Nanobody design against a Rubrobacteraceae stress-response A/B barrel protein

The surface this binder covers is mostly helical: a patch of exposed hydrophobic side chains, with serines at one end, charged residues at the other and a strand alongside. It belongs to a stress-response A/B barrel domain-containing protein from Rubrobacteraceae, and the target sequence may represent just one domain. The binder is a 125-residue nanobody, numbered sequentially rather than by an antibody scheme. All structures and binding outcomes here come from computation, and none has been measured.

Target sequence: MVDHLVLFTVKGDARAEDVEDLLASLQGLKKEIPDVIDLSVGENFSERAQGYTHGLFARFRTVDDLRSYISHPEHLAVVEKLDALTTGRLVVDYDHEL

Starting binder: QVQLVESGGGSVQAGGSLRLSCAASGSEISPDVMGWFRQAPGKEREGVAALNLELAKAYYADSVKGRFTVSLDNAKNTVYLQMNSLKPEDTALYYCAALVFDDDGKSESGYKFYWGQGTQVTVSA

Predicted starting complex, target first:
């Protein structure tokens, strides 16, 4: 299994409606991209957030499935939105056995 | 810099076919993904098809799967989109895009998109 963790920081001047659309678009990737086993995204409510406002989790069977997800046109369209609305991202990808 | 020039757009009746071309120049840059996006009036730009050049794999949005085919001619640095069984809802401005995985150490620079100017496709009922 491969887990894909993304922390990101929404711009302080981002419009609420645009952020809601981004989150809906990210959540929709589970349905749109068959490689995705599970996906979730949400606001970071931790007191130890270090400026990251949101987190995304996605799970794949293999590294090749993650690479397929990254290259998928539905994912690329959402990345364009993400880039416009955020100031930074931190990504962690790791293998594991359940 | 990568420069992308689309061609092959036009008007066609529903059920017809078109073939879009995207010529890439600036060969010192090697894209990781080449793809097609579209934007209909009043709608957001959406991903249509993409080709991962390293994996040699094509990916499609569900709305076009089975009808559209993306392919590459390496000798001409040209990506094609064959569009069959066209529907009025395929009417849009079609963009070619190149994606370069940027590793210059900036977190916001994980990907870099290069866009063509677009070619119009109009499908009449």
């Amino acid at each position: 299994m491969v887990d894909h963790l993304v922390l990101f920081t929404v711009k302080g001047d981002a419009r609420a409606e645009d952020v809601e659309d981004l989150l809906a678009s990210l959540q929709g990737l589970k349905k749109e991209i068959p490689d995705v086993i599970d996906l979730s995204v949400g606001e970071n409510f931790s007191e130890r957030a270090q400026g990251y406002t949101h987190g995304l989790f996605a799970r794949f069977r293999t590294v090749d499935d993650l690479r397929s997800y990254i290259s998928h046109p539905e994912h690329l369209a959402v990345v364009e939105k993400l880039d416009a609305l955020t100031t930074g991202r931190l990504v962690v990808d790791y293998d594991h056995e359940l | 810099q990568v420069q992308l020039v689309e061609s092959g757009g036009g008007s066609v009746q529903a059920g017809g076919s078109l073939r879009l071309s995207c010529a890439a120049s600036g060969s010192e840059i090697s894209p990781d993904v080449m793809g097609w996006f579209r934007q209909a009036p009043g709608k957001e730009r959406e991903g249509v098809a993409a080709l991962n050049l390293e994996l040699a794999k094509a990916y499609y949005a569900d709305s076009v799967k089975g009808r559209f085919t993306v392919s590459l001619d390496n000798a001409k640095n040209t990506v094609y989109l064959q569009m069959n069984s066209l529907k009025p809802e395929d009417t849009a401005l079609y963009y070619c895009a190149a994606l370069v995985f940027d590793d210059d150490g900036k977190s916001e620079s994980g990907y870099k998109f290069y866009w063509g100017q677009g070619t119009q496709v109009t499908v009449s009922a």

In the starting model, the hydrophobic patch formed by target I70, L76 and V79 is covered by binder L99, F101, Y111 and F113 from CDR3, the third binding loop. CDR1 and CDR2 meet the target around S68 and S71. From the binder's framework, F37 rests on target L76 and A77, W115 lies against E80, and E44 and R45 form salt bridges with K81 and E80, respectively. Each variant is made from, and compared with, the best design so far, called the incumbent.

Variant 1. The change is A50F in CDR2, where the alanine only grazes target S71, P73 and L76. If it goes ahead, the incumbent is predicted to remain the better binder by far. The variant has no reliable docked pose, so its contacts cannot be read. The likely problem is space: a gap that suits a methyl group may be unable to take a phenyl ring without pushing the target away.

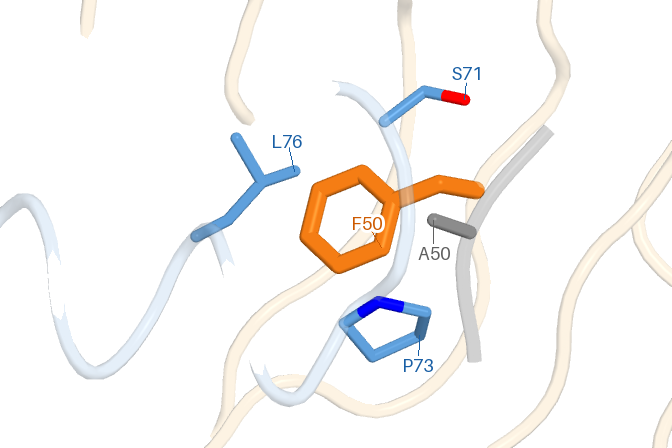
Binder change A50F beside target S71, P73 and L76, with the old side chain in gray, the new one in orange and target residues in blue. Here and below, any dashes link polar atoms that lie close in one sampled model; the text follows the consensus of the predictions, so the two can differ.

Variant 2. Y59V replaces a CDR2 tyrosine that hydrogen-bonds to target S68 and packs against S68, S71 and H72. As a variant of the incumbent, it is a weaker predicted binder, and it is set aside. No trustworthy pose emerges to explain why. Valine branches close to the backbone, and that shape may sit awkwardly here.

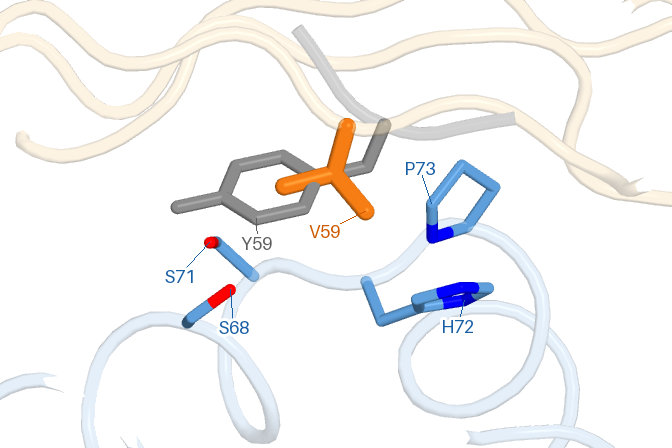
Binder change Y59V with target S68, S71, H72 and P73.

Variant 3. L99E alters a CDR3 leucine that rests on target L76. If the binder is given this change, it will likely bind far worse, so the leucine stays for now. The model cannot place the variant with confidence. Glutamate would bring a charge into the hydrophobic patch, where giving up its surrounding water is probably costly.

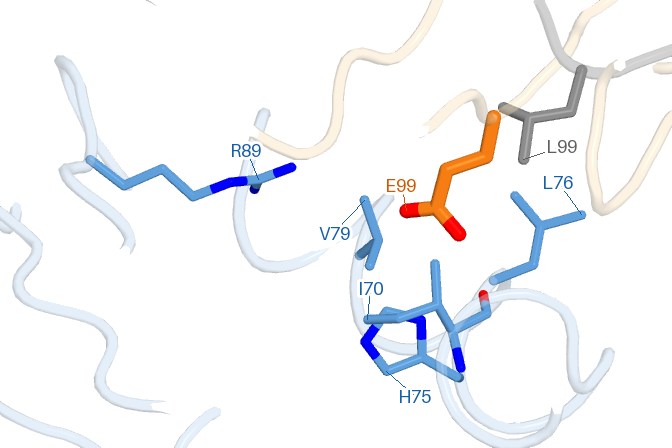
Binder change L99E with target I70, H75, L76, V79 and R89.

Variant 4. Y59A changes the CDR2 tyrosine that touches target S68, S71 and H72 and hydrogen-bonds to S68. With this change, the incumbent is predicted to be outperformed, and the variant takes its place. A59 contacts only H72, while binder K57 picks up a hydrogen bond to S68. The ring is thus dispensable, and its removal may let the neighbouring lysine reach the serine. Since valine does not do the same job, its branched shape is a more plausible culprit than the missing tyrosine.

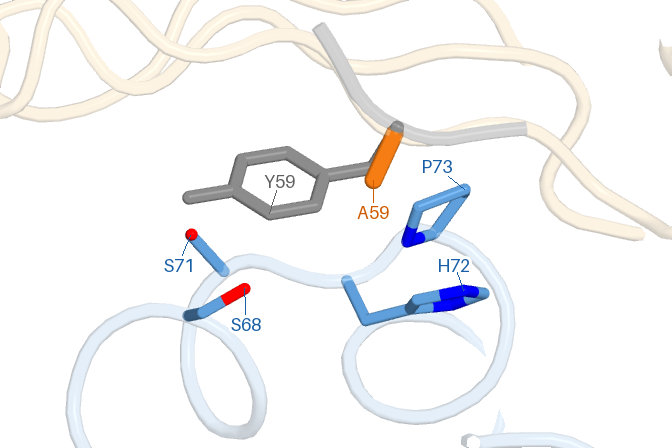
Binder change Y59A with target S68, S71, H72 and P73.

Variant 5. L55S and E108D come together. L55, in CDR2, lies against target R67 and S68, while E108, in CDR3, brushes T87, G88 and R89. The double variant is computed to be a far weaker binder and is dropped. It has no dependable pose. Serine gives up leucine's nonpolar surface and aspartate has a shorter reach than glutamate, but either or both could be responsible.

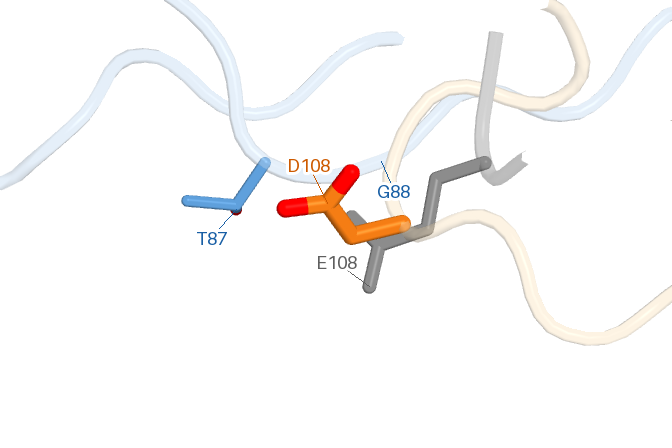
Binder change E108D with target T87 and G88.

Variant 6. L99V changes the CDR3 leucine that sits on target L76. Given this change, the binder is expected to bind better, and it becomes the incumbent. V99 keeps the L76 contact, and binder Y111 now also packs against target H75 and L76. A shorter side chain that is still hydrophobic may let the rest of the loop settle closer, without the charge that glutamate brings.

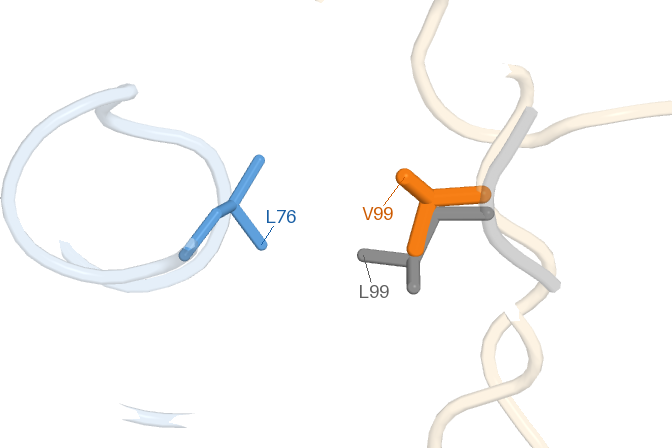
Binder change L99V with target L76.

Variant 7. P31I replaces a CDR1 proline that has no lasting contact with the target. If it goes ahead, the incumbent is predicted to be roughly matched, so the change is not kept. Isoleucine makes no lasting contact either. The position appears to lie outside the interface, where extra hydrophobic surface has nothing to cover.

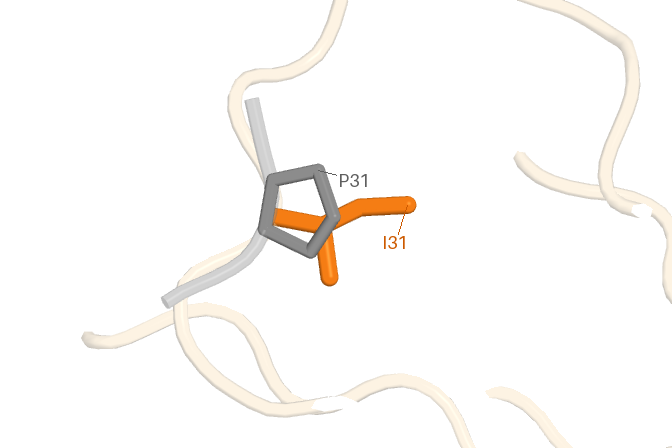
Binder change P31I, with no target residue near enough to be drawn.

Variant 8. G110F changes a CDR3 glycine that does not consistently touch the target. The variant is about as effective a binder as the incumbent in the model, and the incumbent stands. F110 lies against target R89 and V91, while binder Y111 loses its contact with H75. The gain on the strand may be offset by the loss on the helix.

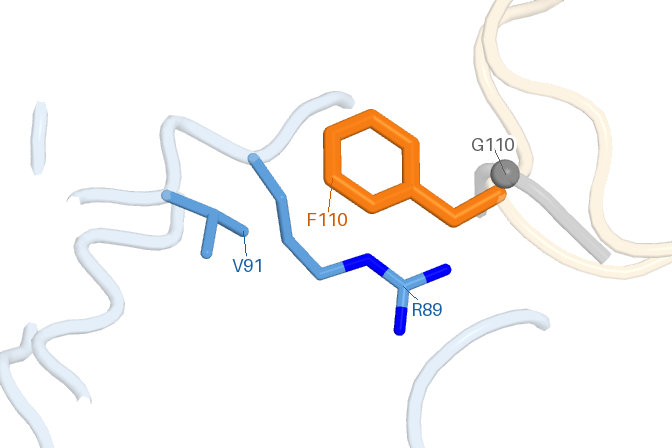
Binder change G110F with target R89 and V91.

Variant 9. Y111V replaces the CDR3 tyrosine that spreads over target I70, H75, L76 and V79. With this change, the binder will likely bind much as before, and it is not adopted. V111 touches only V79. The contacts do not explain why giving up so much packing costs so little, though they suggest that the large ring is not essential.

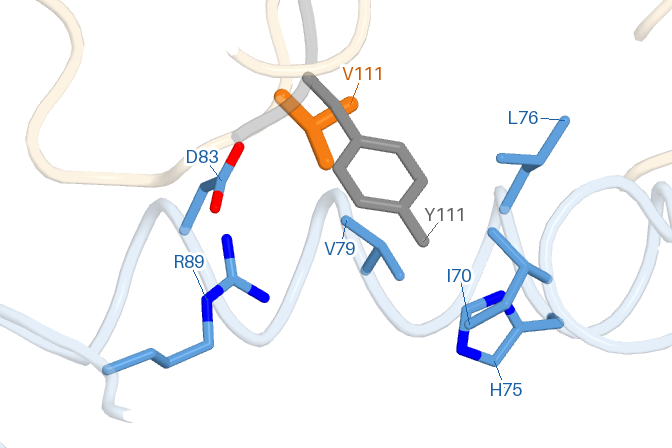
Binder change Y111V with target I70, H75, L76, V79, D83 and R89.

Variant 10. A59Y and Y111V are combined. A59 rests on target H72, and Y111 on I70, H75, L76 and V79. The incumbent is predicted to be about equalled, and it stays. Y59 packs against S68, S71 and H72, and V111 against V79. Binder A61 and F101 gain contacts with target E74 and L76, respectively, and binder S109 gains a backbone hydrogen bond to R89. Meanwhile, binder N52 stops packing on S71 and K57 loses its bond to S68. Because Y111V alone is also neutral, tyrosine at 59 seems tolerable in this setting, so the advantage of alanine may depend on the rest of the binder.

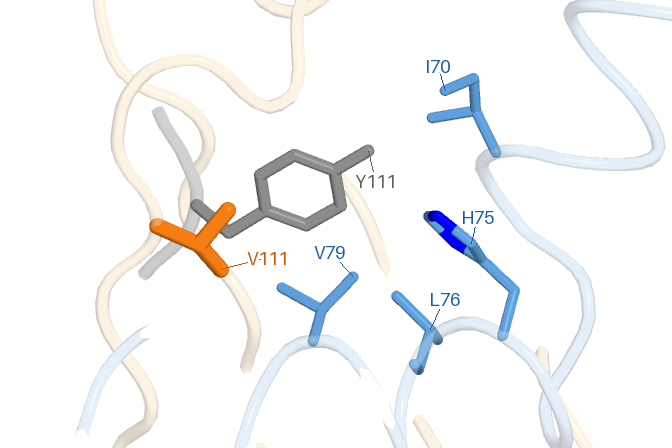
Binder change Y111V, from the double variant, with target I70, H75, L76 and V79.

Variant 11. V33M changes a CDR1 valine that sits against target S71. As a variant of the incumbent, it is a far weaker predicted binder and is discarded. M33 touches S71 and extends to L76, but binder V99 loses L76, and Y111 loses both H75 and L76. New contacts from binder S107 and S109 to target D83, including hydrogen bonds, do not make up the difference. The longer side chain probably crowds CDR3 away from the centre of the patch.

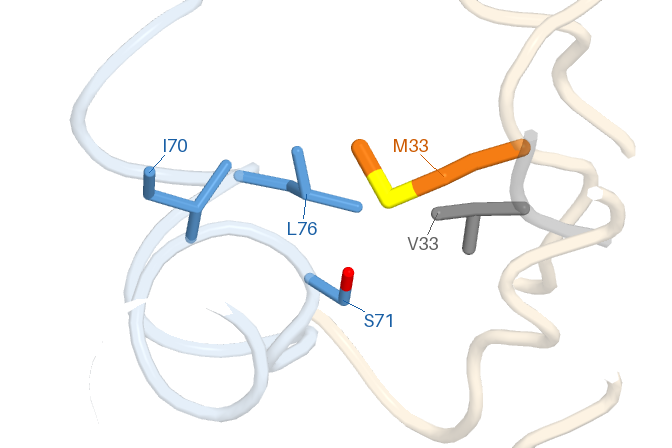
Binder change V33M with target I70, S71 and L76.

Variant 12. S109G changes a CDR3 serine that lightly touches target D83 and R89. If the binder is given this change, its predicted binding is about the same, and the serine is retained. G109 only skims R89, and binder W115 gains a hydrogen bond to target E80. The serine side chain seems to contribute little in this arrangement of the loop.

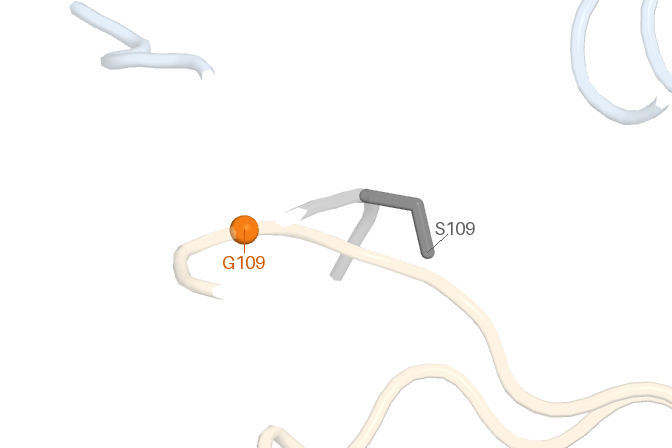
Binder change S109G, with the old binder laid onto the new pose and no target residue near enough to be drawn.

Variant 13. A50R replaces the CDR2 alanine, which in the incumbent packs against target P73. If it goes ahead, the incumbent is expected to be much the better binder, so alanine stays. No convincing pose is found for the variant. Arginine and phenylalanine differ in chemistry but are both large, which points to a lack of room as the shared problem.

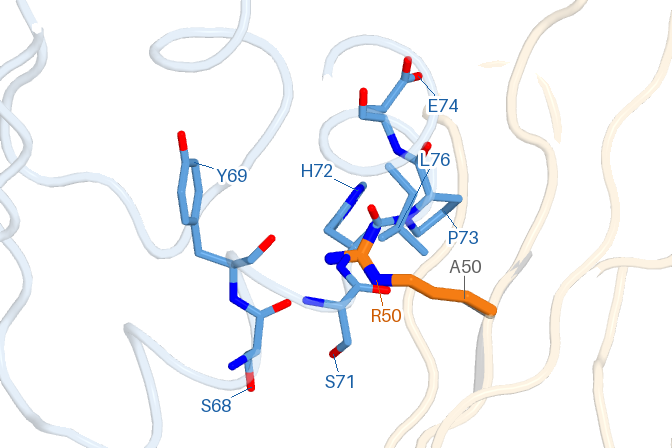
Binder change A50R, laid onto the earlier design's pose, with nearby target residues including S71, H72, P73 and L76.

Variant 14. G110F and Y111V are made together in CDR3. G110 has no stable target contact, while Y111 covers target I70, H75, L76 and V79. This variant is a stronger predicted binder and becomes the incumbent, carrying both changes forward. F110 now packs against V79, L82, D83 and R89 and forms a backbone hydrogen bond to D83, while V111 touches V79 and D83. Binder F101 gains target L76, F113 gains E80, and W115 hydrogen-bonds to E80. Each change alone is neutral on the same incumbent, so the benefit belongs to the pair. Shrinking residue 111 plausibly makes room for the new ring to lie between the helix and the strand.

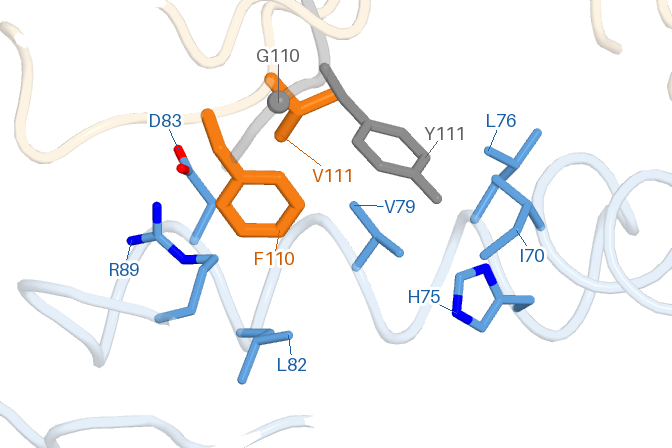
Binder changes G110F and Y111V with nearby target residues including V79, L82, D83 and R89.

Variant 15. N52S changes a CDR2 asparagine that packs against target S71 and hydrogen-bonds to it. With this change, the binder will likely bind no differently, and the incumbent holds. S52 only just reaches S71, and binder V33 gains a contact with target L76. The hydrogen bond appears dispensable, at least when another small polar residue fills the position.

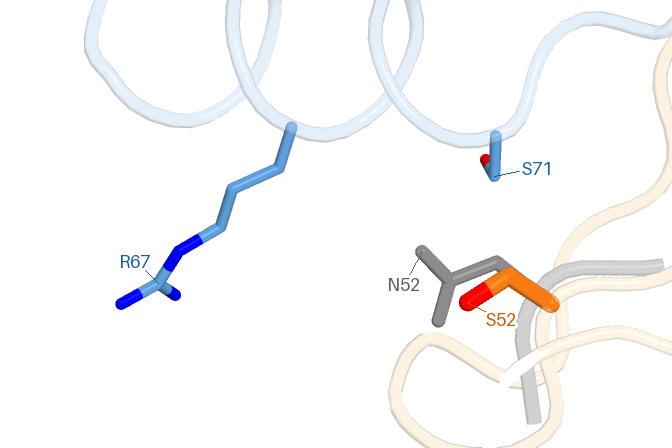
Binder change N52S with target R67 and S71.

Variant 16. N52F and K57Y alter two CDR2 residues. N52 packs on and hydrogen-bonds to target S71, and K57 hydrogen-bonds to S68. The incumbent is predicted to remain far ahead, and neither change is kept. F52 lies against R67 and S71, and Y57 against S68. Both hydrogen bonds disappear, as does the contact between binder L55 and target R67. Two aromatic rings may be too bulky for this polar edge, although their effects cannot be separated. The tolerance of serine at 52 suggests that losing the S71 bond is not enough to explain the result.

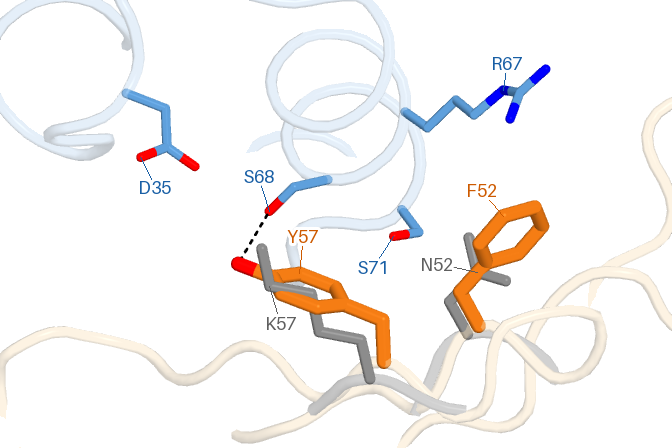
Binder changes N52F and K57Y with target D35, R67, S68 and S71.

Variant 17. V33L replaces the CDR1 valine that rests on target S71. As a variant of the incumbent, it is computed to be a weaker binder, so valine remains. L33 touches S71 and L76, while binder V99 and F101 lose L76 and N52 stops packing on S71. As with methionine, a longer side chain seems to reach L76 at the expense of CDR3.

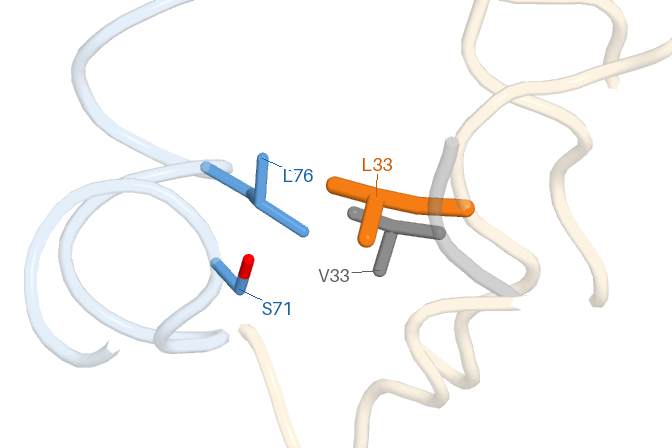
Binder change V33L with target S71 and L76.

The best design overall is variant 14, which carries Y59A, L99V, G110F and Y111V. It is predicted to bind far better than the starting nanobody, and its interface is modelled with confidence.

Final binder: QVQLVESGGGSVQAGGSLRLSCAASGSEISPDVMGWFRQAPGKEREGVAALNLELAKAAYADSVKGRFTVSLDNAKNTVYLQMNSLKPEDTALYYCAAVVFDDDGKSESFVKFYWGQGTQVTVSA

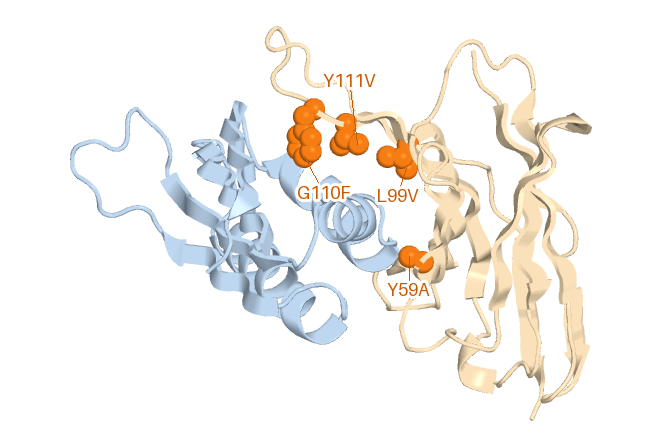
The whole final complex, with the target in pale blue, the binder in pale orange and the side chains that differ from the start as orange spheres.

The predictions favor a binder that covers target I70, L76 and V79 with closely fitted hydrophobic side chains. Binder F37, V99, F101 and F113 gather around L76, with valine preferred to leucine at 99. Phenylalanine at 110, paired with valine at 111, extends that cover over V79 toward L82, D83 and R89. At the charged rim, binder R45 and W115 engage target E80, and binder E44 pairs with K81 despite lying near the like-charged D21. These framework residues, along with F101 and F113, are never varied, so their importance is inferred from contacts alone.

Along target S68 to P73, the predictions favor compact side chains: valine at binder 33, alanine at 50, asparagine or serine at 52, and alanine at 59, though tyrosine there is tolerated in one setting. The final design also keeps L55 against target R67 and K57 bonded to S68. The changes to avoid are bulk at 50, longer side chains at 33, valine at 59, a negative charge at 99, and the pairs N52F with K57Y and L55S with E108D. Throughout, the models reward neighbouring side chains that fit together, and added contacts alone do not ensure better predicted binding.